Minibinder variants against bleomycin resistance protein

The target is bleomycin resistance protein.

Target sequence: MPPKTTLLSTIPVLPTEDMARDVAWYAEKTGFTKVGGDDMYAILQRENLELHLQWHANTEDDPLLGGSVVRIHVENILPIFEEFVQRGTVSPQKLRMGTDWGTNEFGFYDPNKNAIFIMEDV

Starting minibinder sequence: GKYEIVESKVEDGELELLRVKSKKGKEHLVIPLSSEQVPGENPGDKAGFAISYERNGKEKTEWHFVEYSEDLEEQKKLILEEVEKILN

Co-folded model of the target and the binder:
Amino acid sequence: MPPKTTLLSTIPVLPTEDMARDVAWYAEKTGFTKVGGDDMYAILQRENLELHLQWHANTEDDPLLGGSVVRIHVENILPIFEEFVQRGTVSPQKLRMGTDWGTNEFGFYDPNKNAIFIMEDV
Amino acid sequence: GKYEIVESKVEDGELELLRVKSKKGKEHLVIPLSSEQVPGENPGDKAGFAISYERNGKEKTEWHFVEYSEDLEEQKKLILEEVEKILN
């Protein structure tokens, strides 16, 4: 068989204007905690997943280009939904079952208006 | 029945969560759905809930509907009855 590349993962890199605030926010609201990096670039991790933050000044020369969308695939969405409600990250009314695109899911925004969805396939 | 409610959370007069437990100790989360997800009607002929459980070695998340009741204790009873059908 010919040699084959193995794809391992993809890592979202999200913009932030306030690294200390947002590292704390992600830890408190999502359980993703800093495991490396510095005050300009943070590596966050929860279990097997990474999510990175990259600082931007939010000026004309270094704009904050938010509005990214991250979709996190899970199995058994109900316990993590309960957790995120308990953390205050989402309201109890945000869970959607059986979306038209074939998922059970909920979503929220980070402080920079990046959208994070937690989803499982139906 | 074979199941009992071991926790219920109510916020602002609305049910937010039930935890049900079998006599053998297995627990299940039951999460009420928003009224916007109840099919085909407007004000609440039905109430929805999500539940997950293991079947054939896989976790399965489903959603189901019962009659709506503005009496919270009756609503819990209706949900528990449907849960017992699902889990049996």

Every structure and every effect on binding described here is a computed prediction, not a measurement.

Step 1. A50S yields a binder that, compared to the starting design, is predicted to grip the target far less firmly. Binder A50, on strand 4, rests its methyl group against target L78 and M97. With serine there, no reliable bound arrangement emerges. The size change is small, so the likely cost is burying a hydroxyl between hydrophobic side chains that cannot replace its hydrogen bonds to water. The starting design remains the current lead.

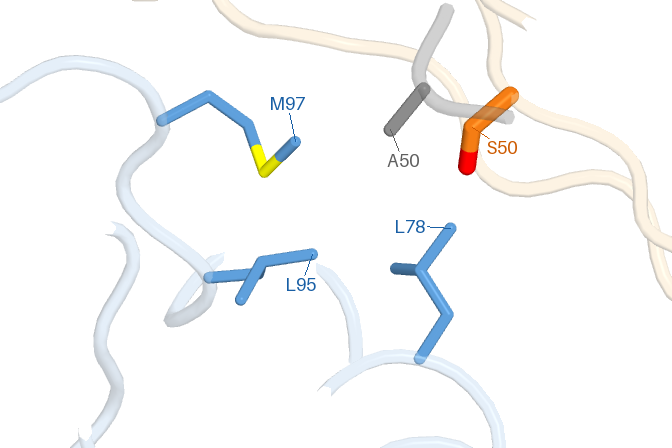
A50S, with the old side chain in gray, the new one in orange and target L78, L95 and M97 in blue. In every panel, a dashed line is a polar contact in that particular model; a bond that most other predictions lack is treated as absent in the text.

Step 2. Swapped into the current lead, A50I+T61Y severely impairs predicted binding. Binder T61, on strand 5, shares target L78 and M97 with binder A50 and also hydrogen-bonds to target E120. The double mutant cannot be placed on the target with any certainty. Both replacements are larger, which suggests crowding, but this step cannot divide the blame between them.

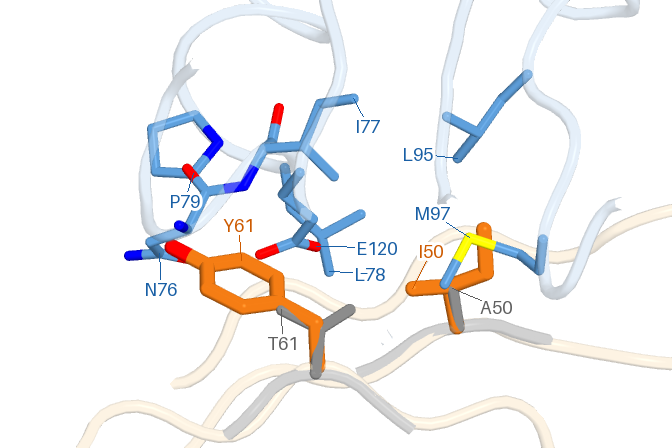
A50I+T61Y laid onto the earlier design's pose, near target L78, M97 and E120.

Step 3. Once T61R is made, the binder is expected to grip the target far more loosely than the current lead does. Threonine's packing against target L78 and M97 and its hydrogen bond to E120 give way to an ill-defined complex. Arginine could in principle pair with that glutamate, but it is probably too long for the space, and its charge would sit poorly beside the hydrophobic residues.

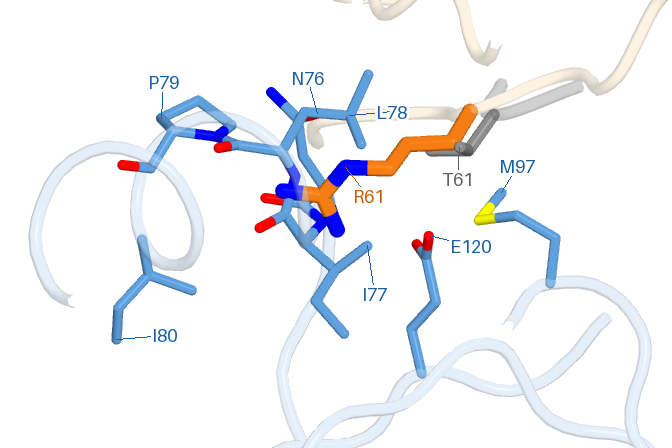
T61R overlaid on the earlier design's pose, with target L78, M97 and E120.

Step 4. If the binder is given T61S, it is predicted to bind the target much worse. Serine keeps a hydroxyl that might reach target E120, yet the variant finds no dependable way to sit on the target. The inference is that threonine's methyl group matters too, either by packing against target L78 and M97 or by steadying the strand and orienting the hydroxyl.

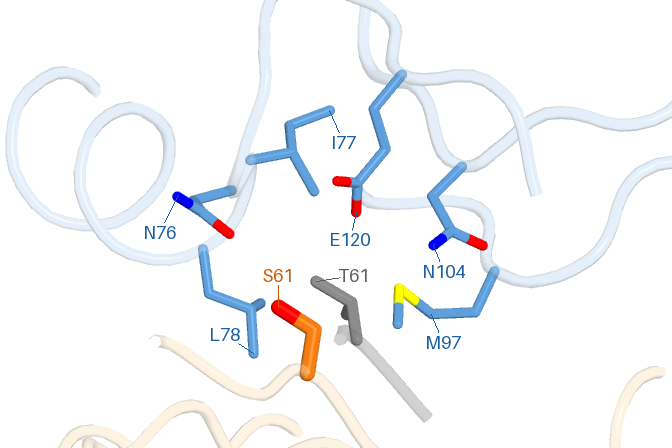
T61S beside target L78, M97, N104 and E120.

Step 5. E59T against the current lead, in predicted binding: a large advantage to the variant. Binder position 59, on strand 5, lies against target N76 both before and after. Elsewhere, binder L29 loses its contact with target P79, so the contacts do not explain the gain. Threonine favors β-strands and may stabilize this one, and removing a flexible, charged side chain may also help. E59T is carried forward in the new lead.

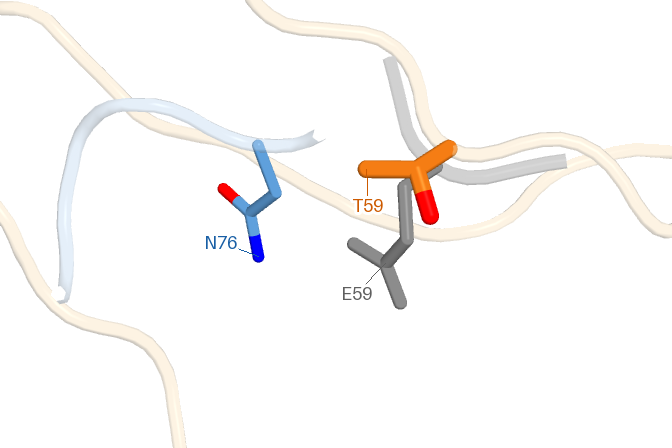
E59T next to target N76.

Step 6. Put simply, T61Y makes the modelled binder stick to the target much less tightly. In the current lead, binder T61 touches target L78 and hydrogen-bonds to E120. With tyrosine, no convincing complex forms. Its ring probably overfills the site and carries the hydroxyl too far out. Here the mutation is damaging without A50I alongside it.

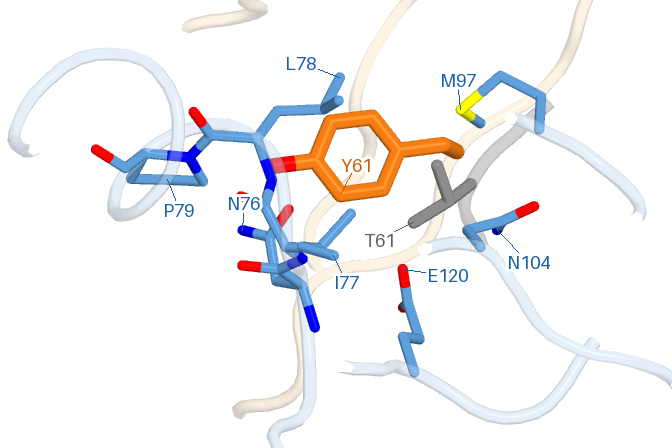
T61Y superposed on the earlier design's pose, among target N76, L78, M97 and E120.

Step 7. A50Y gives a binder whose computed grip on the target is far weaker than the current lead's. Alanine fits against target L78 and M97, whereas tyrosine leaves the binder's placement in doubt. Taken with A50S, this suggests that the position needs to be both small and nonpolar, so that the binder's sheet can come close to the target.

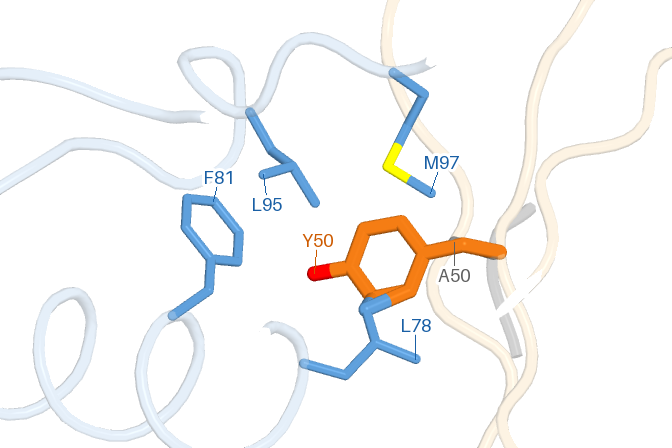
A50Y with target L78, F81, L95 and M97.

Step 8. Introduced into the current lead, K9Y sharply reduces predicted binding. Binder K9, on strand 1, only grazes target E82 and Q86, and the tyrosine only grazes Q86. Such faint contacts do not account for so large a drop. One possibility is that lysine's positive charge helps near the acidic target E82, since electrostatic attraction does not require close packing.

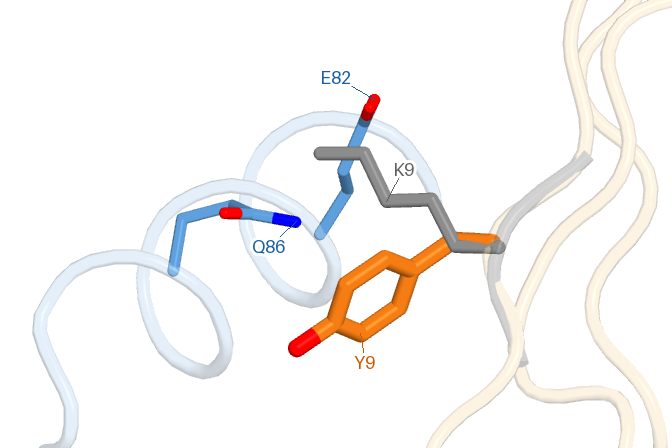
K9Y near target E82 and Q86.

Step 9. Once W63L is made, the binder is expected to hold the target more loosely than the current lead does. Binder W63, on strand 5, spreads across target M97, G98 and V122. Leucine reaches only M97, and although binder T61 picks up contact with that same methionine, this does not make up the difference. Both side chains are hydrophobic, so the breadth of the indole ring seems to be what counts.

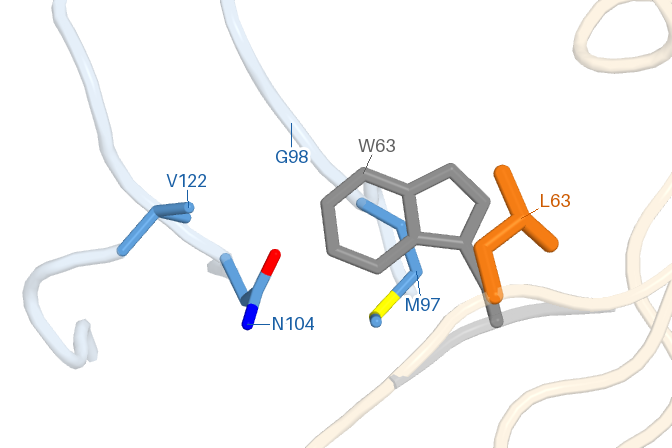
W63L facing target M97, G98, N104 and V122.

Step 10. Given I31N, the binder is predicted to bind far worse. Binder I31, on strand 3, nestles among target L78, F81 and L95, and the asparagine variant has no trustworthy bound position. Asparagine is similar in size but ends in a polar amide, which would likely find few hydrogen-bond partners in this oily patch.

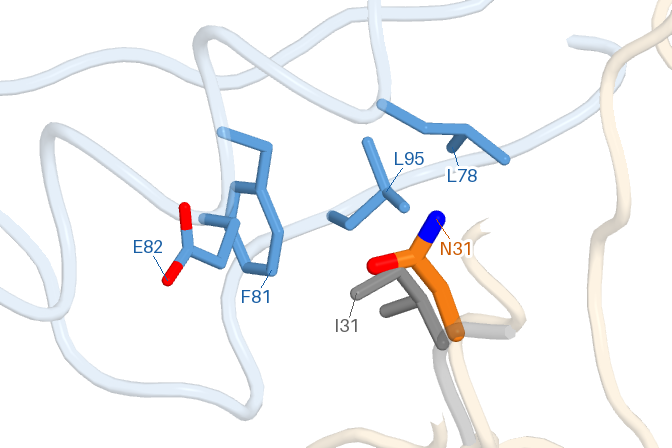
I31N laid onto the earlier design's pose, with target L78, F81, E82 and L95.

Step 11. Q37R+T61I versus the current lead, in computed binding: a large advantage to the lead. Binder Q37, in a loop, hydrogen-bonds to the backbone of target L95 and M97 and leans on R96, while binder T61 meets target L78 and E120. The variant's placement is too uncertain to assign contacts. Isoleucine lacks threonine's hydroxyl, and arginine lacks glutamine's side-chain acceptor, so either mutation or both could be responsible. The current lead still carries only E59T.

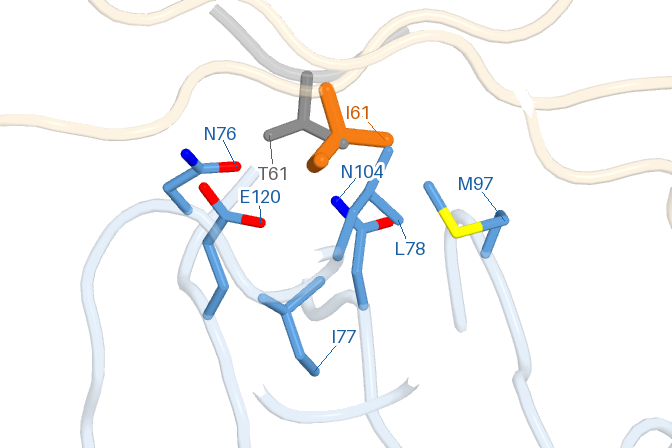
T61I from the double mutant, overlaid on the earlier design's pose near target L78, M97 and E120.

Step 12. In short, I51V+E62T is predicted to make the binder stick more tightly. Binder position 51, on strand 4, only brushes target L78 with either side chain. Binder E62, on strand 5, skims target M97, and T62 keeps no lasting contact with the target.

The larger shifts are elsewhere. Binder Q37 trades its hydrogen bond to the backbone of target M97 for one to that of P92, and now rests on target Q93. Binder L29 regains target P79, binder I31 loses target L95, and binder R19 loses its salt bridge to target E82. The benefit may be indirect, with strand-favoring residues adjusting the sheet, and neither mutation can be credited alone. Both join E59T in the current lead.

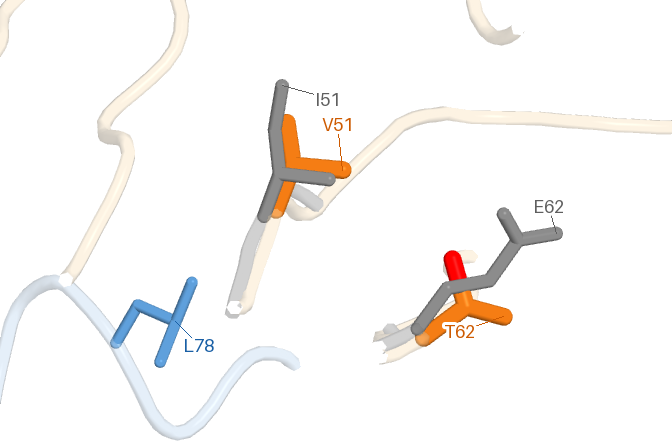
I51V+E62T shown with target L78.

Step 13. L29M yields a binder predicted to grip the target about as firmly as the current lead. Binder L29, on strand 3, lies against target L78 and P79. Methionine keeps these contacts and also reaches target E82. The added contact brings no clear benefit, perhaps because a more flexible side chain costs more to hold still. Leucine stays.

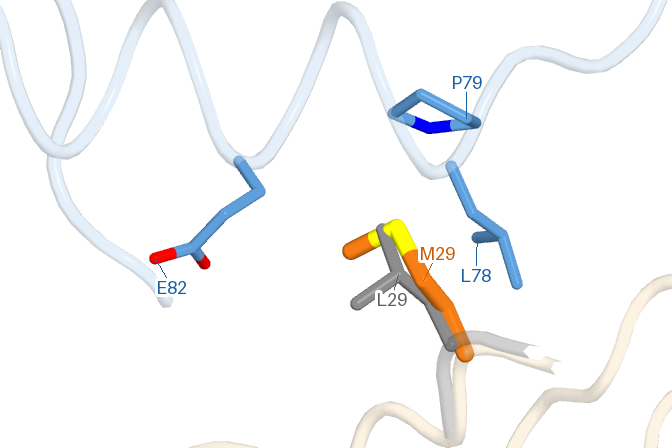
L29M against target L78, P79 and E82.

Step 14. Swapped into the current lead, L17Y+L29M leaves predicted binding essentially unaltered. Binder position 17, on strand 2, contacts target E82 as either leucine or tyrosine, and binder M29 again covers target L78, P79 and E82. Binder K9 exchanges a salt bridge with target E82 for a hydrogen bond to Q86, while binder E16 comes up against target E82, bringing like charges together. These gains and losses may roughly cancel. Neither mutation is kept.

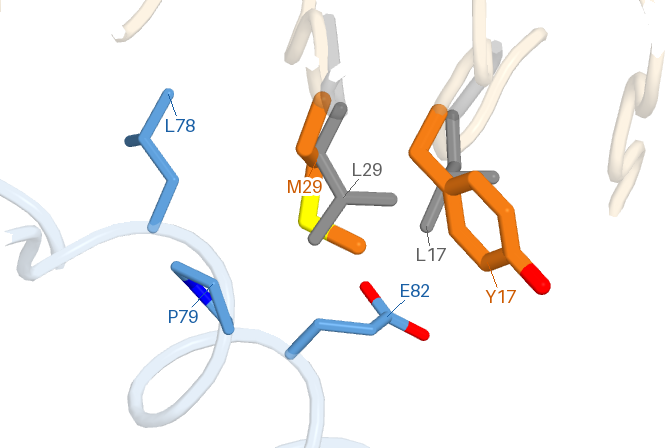
L17Y+L29M alongside target L78, P79 and E82.

Step 15. Once T61Y is made in the current lead, which now includes V51 and T62, the expected grip is far looser. Threonine's contact with target L78 and its hydrogen bond to E120 again give way to a complex with no settled geometry. The neighboring mutations apparently open no room for a ring.

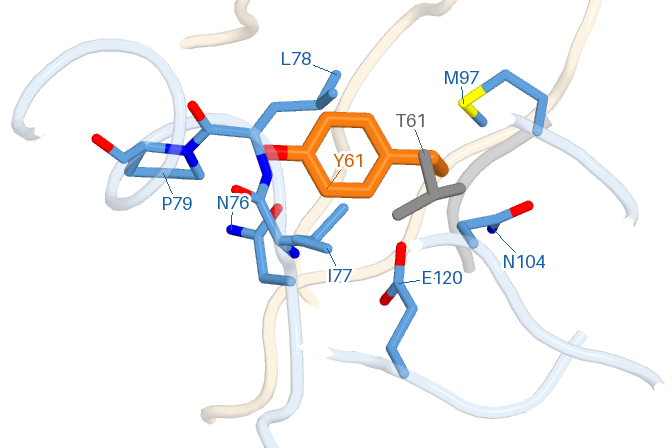
T61Y superposed on the earlier design's pose, beside target L78, M97, N104 and E120.

Step 16. If the binder is given E16Y, it is predicted to bind the target better. Binder position 16, on strand 2, sits against target P92 before and after. Aromatic rings stack well on proline, which may explain the gain, as may the removal of a negative charge near target E82.

The surrounding contacts also move. Binder R19 recovers its salt bridge to target E82 as binder K9 loses its own, binder E7 brings a like charge close to that glutamate, and binder L29 slips off target P79. E16Y is carried forward.

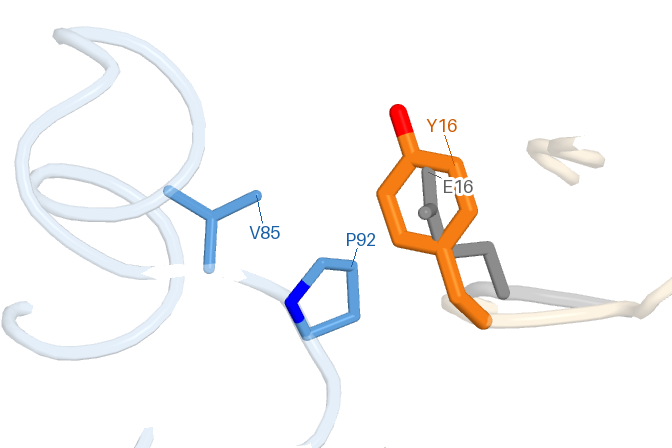
E16Y with target V85 and P92.

Step 17. A50F+V51F against the current lead, in predicted binding: the lead wins by a wide margin. Binder A50 fits against target L78 and M97, while binder V51 hardly reaches L78. With both as phenylalanine, no credible bound structure results. Crowding at position 50 would agree with A50Y, but F51 could also disturb the binder's own fold, and the effects are not separated here.

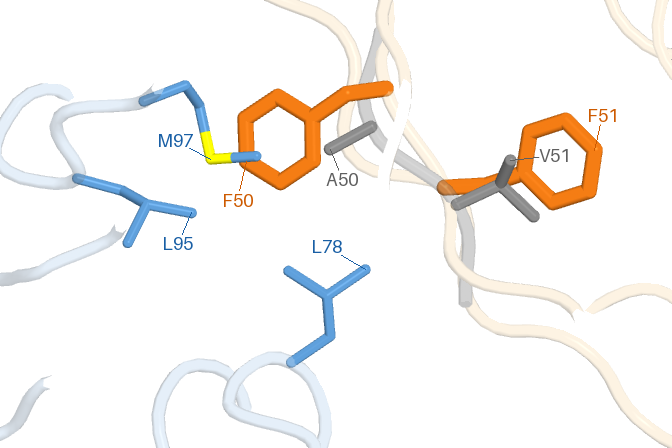
A50F+V51F near target L78, L95 and M97.

The best design of the series is E16Y+I51V+E59T+E62T. It is predicted to bind far better than the starting design, and its interface is modelled with confidence.

Final sequence: GKYEIVESKVEDGELYLLRVKSKKGKEHLVIPLSSEQVPGENPGDKAGFAVSYERNGKTKTTWHFVEYSEDLEEQKKLILEEVEKILN

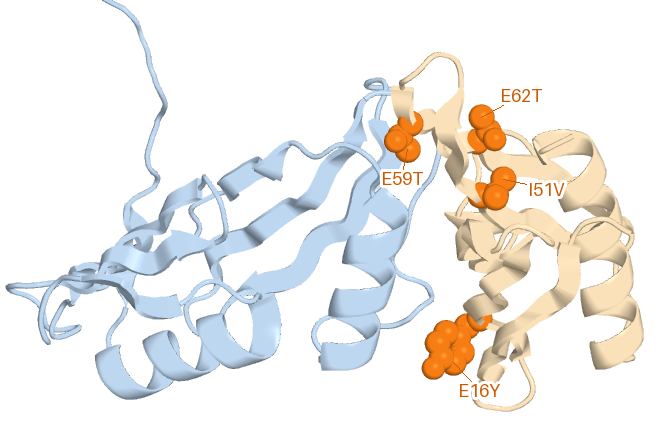
The whole final complex, with the target in pale blue, the binder in pale orange and the side chains that differ from the start as orange spheres.

The predictions favor a binder whose sheet fits closely over the hydrophobic patch formed by target L78, F81 and M97. Binder positions 31, 50, 61 and 63 appear to carry this interface. Position 31 does better with hydrophobic isoleucine than with a polar amide, and position 50 suits a small, nonpolar alanine. Position 61 favors threonine, which combines packing on target L78 with a hydrogen bond to E120. Position 63 favors a broad aromatic side chain spanning target M97, G98 and V122.

Around this center, the predictions prefer binder threonine at 59 beside target N76 and binder tyrosine at 16 on target P92. Binder V51 and T62 help as a pair despite little direct contact, and position 29 accepts leucine or methionine. In the final model, binder Q37 hydrogen-bonds to the backbone of the target loop from P92 to M97, binder S52 hydrogen-bonds to target N76, and binder R19 pairs with target E82, though no step tests these residues individually.

The changes to avoid, by these predictions, are polar side chains at binder 31 or 50, bulk at 50 or 61, trimming T61 to serine or W63 to leucine, and replacing K9 with tyrosine. They favor keeping the closely fitted center intact and making changes on the strands around it.